The starting design is a 63-residue helical minibinder whose second and third helices lie against a glutaredoxin from Staphylococcaceae.

Target: MKLIVLKKSNCMPCSMVERFLQGKLDGINHEILSVEESEGMEVAGMYGVMQVPVLIALDDNGVIIEKVGGYNPEAIDGILSKFGVDNG

Starting design: DSEEEILEKMVDILEKMLEEDPKNEEAKEAFIKVLQILFKERKKFPRLYKRALKIYQKYILNN

Here is the predicted structure of the unmutated complex.
Amino acid sequence: MKLIVLKKSNCMPCSMVERFLQGKLDGINHEILSVEESEGMEVAGMYGVMQVPVLIALDDNGVIIEKVGGYNPEAIDGILSKFGVDNG
Amino acid sequence: DSEEEILEKMVDILEKMLEEDPKNEEAKEAFIKVLQILFKERKKFPRLYKRALKIYQKYILNN
Repeated sequence: MKLIVLKKSNCMPCSMVERFLQGKLDGINHEILSVEESEGMEVAGMYGVMQVPVLIALDDNGVIIEKVGGYNPEAIDGILSKFGVDNG
Repeated sequence: DSEEEILEKMVDILEKMLEEDPKNEEAKEAFIKVLQILFKERKKFPRLYKRALKIYQKYILNN
């Protein structure tokens, strides 16, 4: 499983998500990408993303397990729990 | 190739719709479907795919 985090600059919700994620991604296969860069833009398009921030949980075949948009601590914790992270 | 011409016309039409009304959600949804087709065909139509990515960034991701 892999977690993709998509963000952009000058984005308060993106900053809030990144702060919320501090210390919670240890041991999780993840990648943080900016949609202002080529790779992040292509990933966003591949998964039909219309707004950032977004967290996307992918299985080993690159298929979406779950997608969470915006700053939503409860939903973010839910997606992290699929990777075995307990934020109690 | 008639497939490329069809896709390019769709990109042209949707770009104009988004220029005229950047909040047109139906146009955004239609453009995403076209972009996903172009992603699958990016080896065949790399220039059209890259053009579509720029439109996506400008009107959908940065809006």

The binder covers the target's helix from Met41 to Tyr47 and the following loop, which carries Met50. Its contacts are mostly nonpolar, with binder Gln36 and Tyr56 adding hydrogen bonds to the target backbone. All structures and binding effects here are computed, not measured. Each candidate is built on the best design so far, called the template.

## Candidate 1: F39H, Y49L, L53E, L61E

Binder Phe39 rests on target Met46, Tyr49 grazes target Glu42, Leu53 meets target Met41 and Glu42, and Leu61 covers target Val35, Ala44 and Val49. In simulations, this variant is predicted to bind far less favorably than the template. It has no reliable pose. Glutamates probably suit these nonpolar and acidic surroundings poorly, though no edit is isolated.

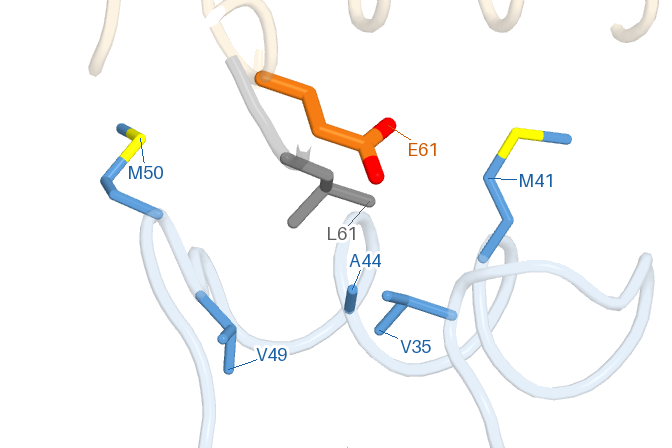
L61E near target Val35, Ala44 and Val49, with the old side chain gray, the new one orange and target residues blue. Each close-up shows one of several predicted models, with close polar atoms joined by dashes; a bond that most other predictions lack is treated as absent in the text.

## Candidate 2: E25V, L61Y

Binder Glu25 skims target Met50, while Leu61 occupies the patch around target Val35. The pair is predicted to compromise affinity. The binder's placement becomes uncertain, perhaps because tyrosine is too bulky for that patch.

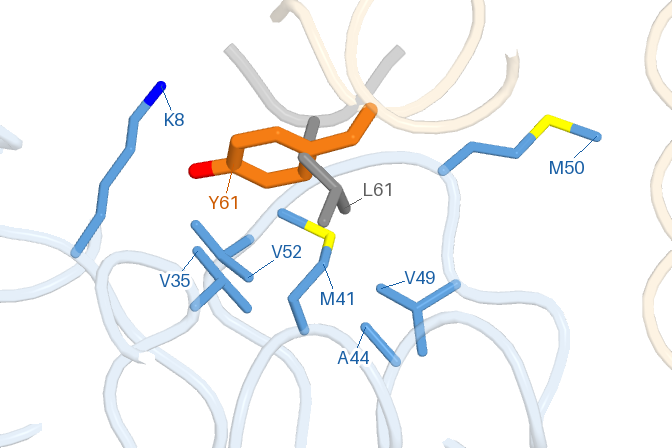
L61Y beside target Val35, Ala44 and Val49.

## Candidate 3: L35Q

Binder Leu35 lies over target Gly45. In the model, L35Q hinders binding. No dependable pose emerges, but glycine leaves the helix surface exposed, and a nonpolar side chain probably covers it better than an amide that must shed water.

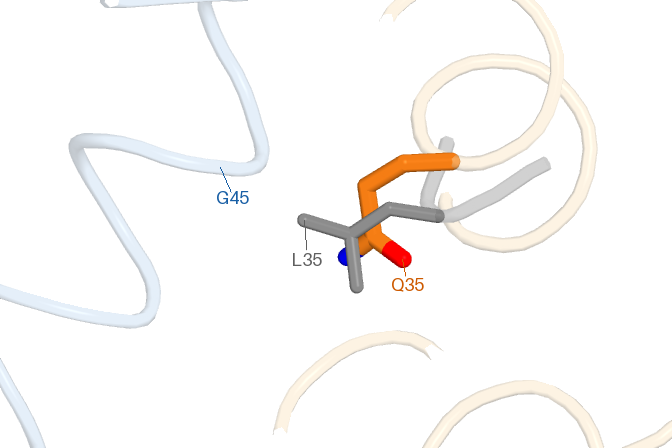
L35Q opposite target Gly45.

## Candidate 4: Q36F, I60F

Binder Gln36 hydrogen-bonds to the backbone of target Met46, and Ile60 leans on target Met50. Predicted binding is far worse than the template's. The new contacts are uncertain, but phenylalanine cannot make glutamine's hydrogen bond, and either ring might crowd the interface.

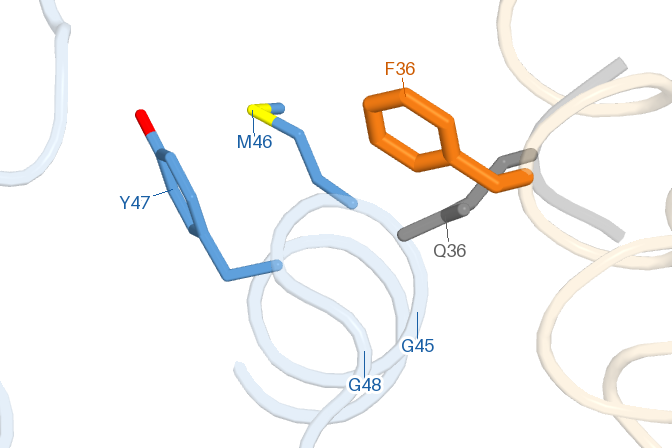
Q36F near target Gly45 through Gly48.

## Candidate 5: E25K, I32Y

Binder Glu25 sits at the fringe of target Met50, and Ile32 presses against target Gly48 and Met50. Against the template, this candidate is expected to lose heavily on binding. The model cannot place it reliably, possibly because a large ring at binder position 32 holds the target loop away.

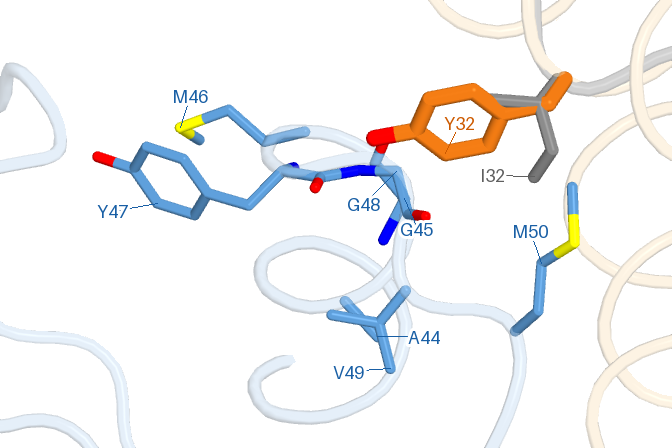
I32Y near target Gly48 and Met50, with the variant laid onto the earlier design's pose.

## Candidate 6: I32Q, I60F

Both binder isoleucines contact target Met50, and Ile32 also meets target Gly48. Replacing them yields a binder expected to grip far less firmly. There is no trustworthy pose to inspect, though disturbing two nonpolar neighbors of the methionine is a plausible cause.

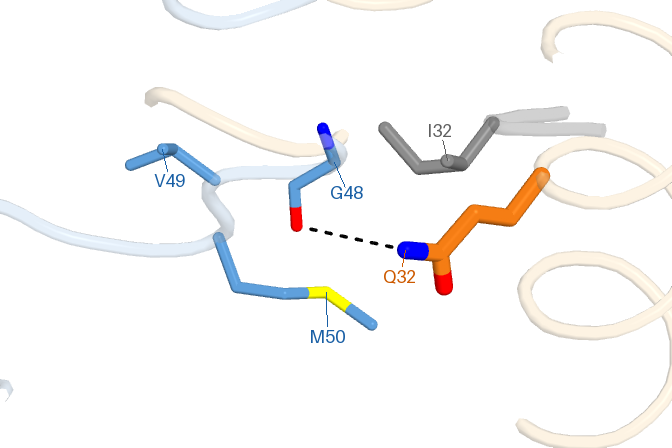
I32Q beside target Gly48, Val49 and Met50.

## Candidate 7: K28R, F39H

Binder Lys28 only brushes target Met50, and Phe39 rests on target Met46. The variant is predicted to bind more favorably and becomes the template. Arg28 lies against target Met50 and hydrogen-bonds to its backbone, while His39 keeps the contact with target Met46. The binder's Leu61 backbone also gains a hydrogen bond to target Lys8. Arginine's reach may explain the gain, but the edits share the credit.

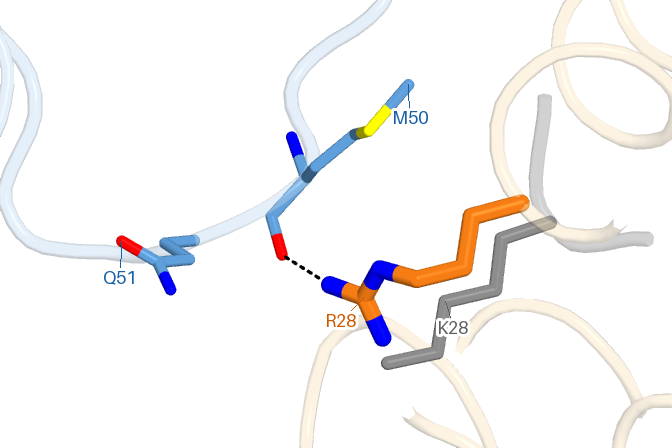
K28R beside target Met50 and Gln51.

## Candidate 8: I32V, L35P

Binder Ile32 contacts target Gly48 and Met50, while Leu35 now just skims target Gly45. These edits compromise predicted affinity. Val32 keeps both partners and Pro35 sits on the glycine, but Arg28 loses its hydrogen bond to target Met50, as does Tyr56 to target Gly45. Proline, lacking a backbone NH, may distort the second helix.

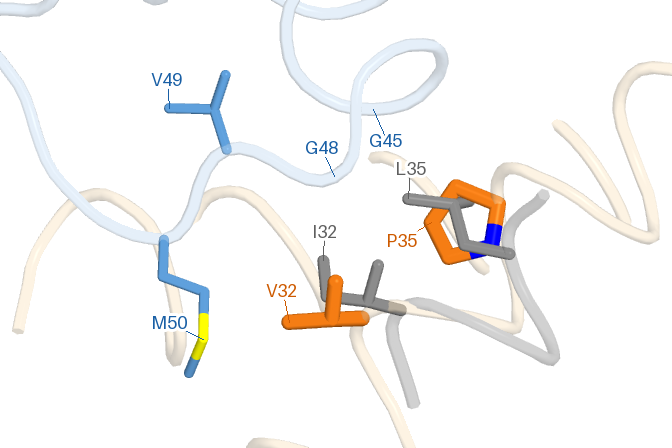
I32V and L35P near target Gly45, Gly48 and Met50.

## Candidate 9: I32G, Y56Q, Y59L, N63Q

Binder Ile32 meets target Gly48 and Met50. Tyr56 touches target Met41 and hydrogen-bonds to the target backbone at Ala44, Gly45 and Val49, while binder Tyr59 and Asn63 have no steady partners. Together, the edits are predicted to help binding, and all four carry forward.

The pose shifts. Gln56 keeps hydrogen bonds to target Ala44 and Val49, and Gln63 reaches target Lys8, Gln51 and Val52, bonding to the valine's backbone. Binder Gly32 and Leu59 only graze target Met50, which gains binder Phe31 as a neighbor and loses Glu29. Binder Gln36 and Tyr49 lose hydrogen bonds. Smaller side chains may let the helices resettle and the tail engage, though no single edit can claim this.

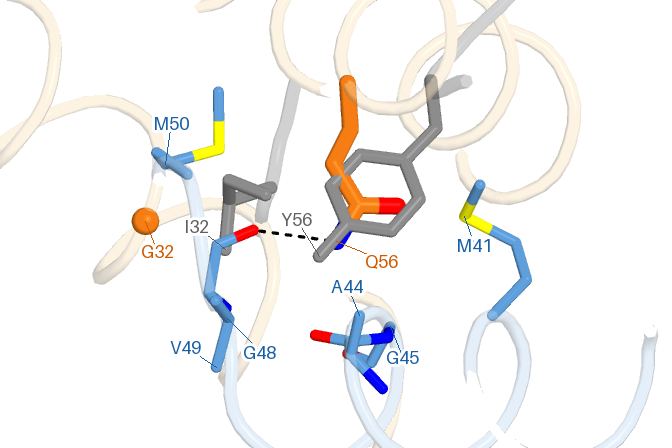
Y56Q and I32G near target Ala44, Gly48, Val49 and Met50.

## Candidate 10: Q63Y

Binder Gln63 contacts target Lys8 and Gln51 and hydrogen-bonds to the backbone of target Val52. Computed binding after Q63Y is far worse than the template's. Tyr63 still touches target Gln51, and the binder backbone gains bonds to target Lys8, but the link to target Val52 disappears. Glutamine's slim amide probably fits this loop in a way the ring cannot.

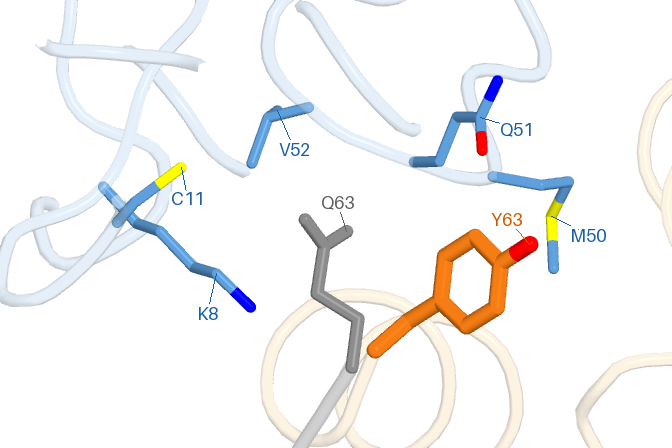
Q63Y near target Lys8, Gln51 and Val52.

## Candidate 11: Q56Y, L61Y

Binder Gln56 bonds to the target backbone at Ala44 and Val49, and Leu61 now rests on target Glu36. This pair is expected to lose on binding by a wide margin. Of those bonds, Tyr56 keeps only the one to Val49. Tyr61 finds no steady partner, and binder Ile60 leaves target Val52. The shifted pose may have too little room for these rings.

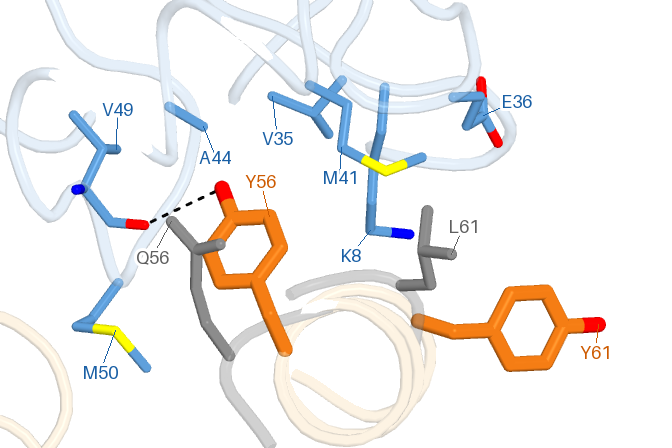
Q56Y and L61Y near target Glu36, Ala44 and Val49.

## Candidate 12: L53Y, Q63R

Binder Leu53 lightly touches target Gly45, while Gln63 holds target Lys8, Gln51 and Val52. The resulting binder is predicted to grip less firmly. Tyr53 reaches target Met41 and binder Ile60 adds contacts, but Arg63 has no lasting partner. Losing the tail's anchor, perhaps through repulsion from target Lys8, seems to outweigh the additions.

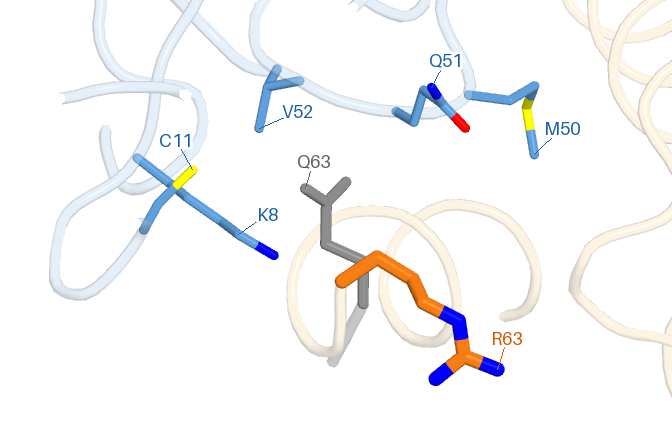
Q63R near target Lys8, Gln51 and Val52.

## Candidate 13: L61H, Q63Y

Binder Leu61 contacts target Glu36, and Gln63 bonds to target Val52. In simulations, the variant is predicted to bind much less favorably than the template. His61 makes backbone-to-backbone hydrogen bonds with target Met50 and Val52, and the Tyr63 backbone bonds to target Gln51. These apparently cannot replace the glutamine, consistent with Q63Y alone.

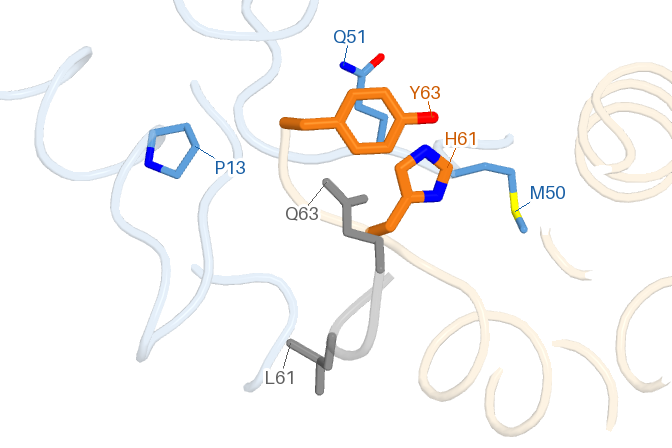
Q63Y and L61H near target Pro13, Met50 and Gln51, with the old binder laid onto the new pose.

## Candidate 14: L35V

Binder Leu35 covers target Gly45 and Gly48. L35V is predicted to boost affinity greatly, giving a new template. Val35 keeps only the target Gly45 contact. Binder Gln36 regains its hydrogen bond to the backbone of target Met46, and Tyr49 its bond to target Glu42, although Gln63 sits less snugly on target Val52. A shorter side chain that stays nonpolar probably lets the neighboring groups approach the target helix.

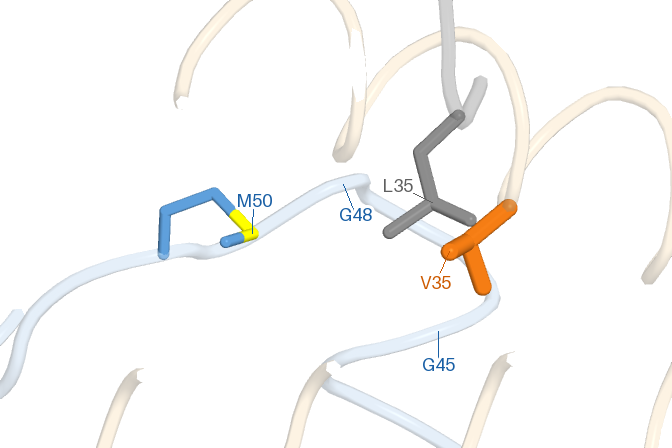
L35V near target Gly45, Gly48 and Met50.

## Candidate 15: E3M, K44R

Neither Glu3, in the binder's first helix, nor Lys44, in its second, steadily contacts the target. The edits are roughly binding-neutral in the model, so the template stays. The replacements also remain off the interface, which probably explains the tie.

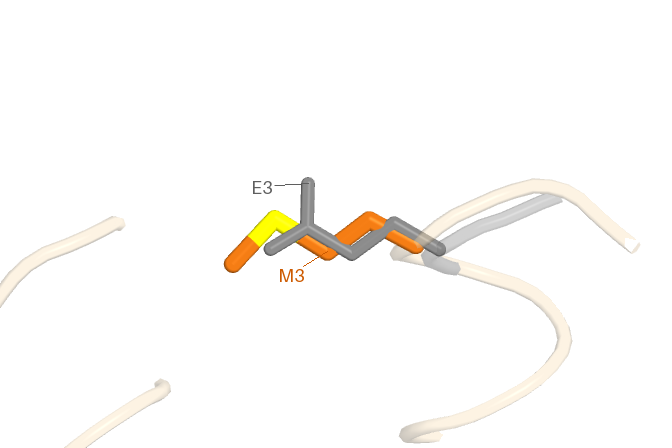
E3M, with no target residue close enough to draw.

## Candidate 16: L59R

Binder Leu59 now lies against target Met50. Predicted binding after L59R is about on par with the template's, and the edit is not kept. Arg59 preserves the contact, its hydrocarbon stem presumably standing in for leucine.

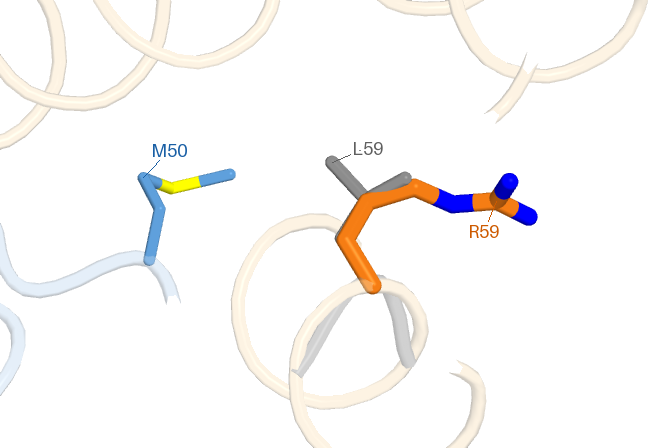
L59R beside target Met50.

## Candidate 17: Y49N, Q63E

Binder Tyr49 hydrogen-bonds to target Glu42, and Gln63 to the backbone of target Val52. Against the template, this candidate is expected to lose on binding. Asn49 makes no steady contact, and Glu63 bonds to target Gln51 instead. Binder His39 picks up target Glu42, but binder Leu53, Gln56 and Ile60 lose nonpolar contacts. Asparagine's short reach and glutamate's inability to donate a side-chain hydrogen bond could both contribute.

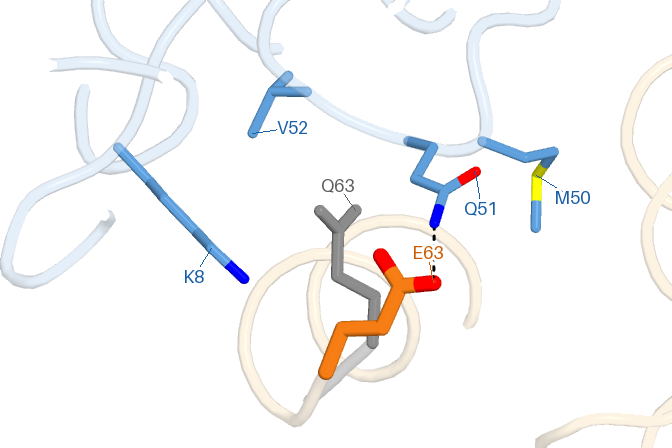
Q63E near target Lys8, Gln51 and Val52.

## What the predictions favor

The best design is candidate 14, which carries K28R, I32G, L35V, F39H, Y56Q, Y59L and N63Q. It has a confidently modelled interface and is predicted to bind far better than the start.

Final design: DSEEEILEKMVDILEKMLEEDPKNEEAREAFGKVVQILHKERKKFPRLYKRALKIQQKLILNQ

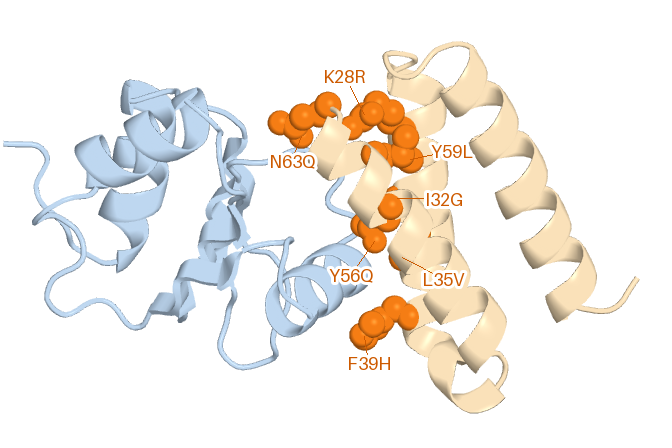
The final complex, with the target pale blue, the binder pale orange and side chains that differ from the start as orange spheres.

The predictions favor compact nonpolar contacts combined with hydrogen bonds to the target's backbone. Single edits give the clearest evidence: valine beats leucine at binder position 35, over target Gly45, and glutamine beats tyrosine at 63, by target Val52. Grouped edits support hydrogen-bond donors at binder Arg28, Gln36, Gln56 and Tyr49, and a small residue at 32. Binder Phe31, Leu59 and Ile60 surround target Met50, with arginine tolerated at 59, while binder His39, Leu53 and Leu61 cover target Met46, Met41 and Glu36, respectively.

On the binder, the predictions discourage glutamine at 35 and tyrosine at 63. Less certainly, since these came with other edits, they also argue against proline at 35, added rings at 32, 36, 60 or 61, glutamate at 53 or 61, and either charge at 63.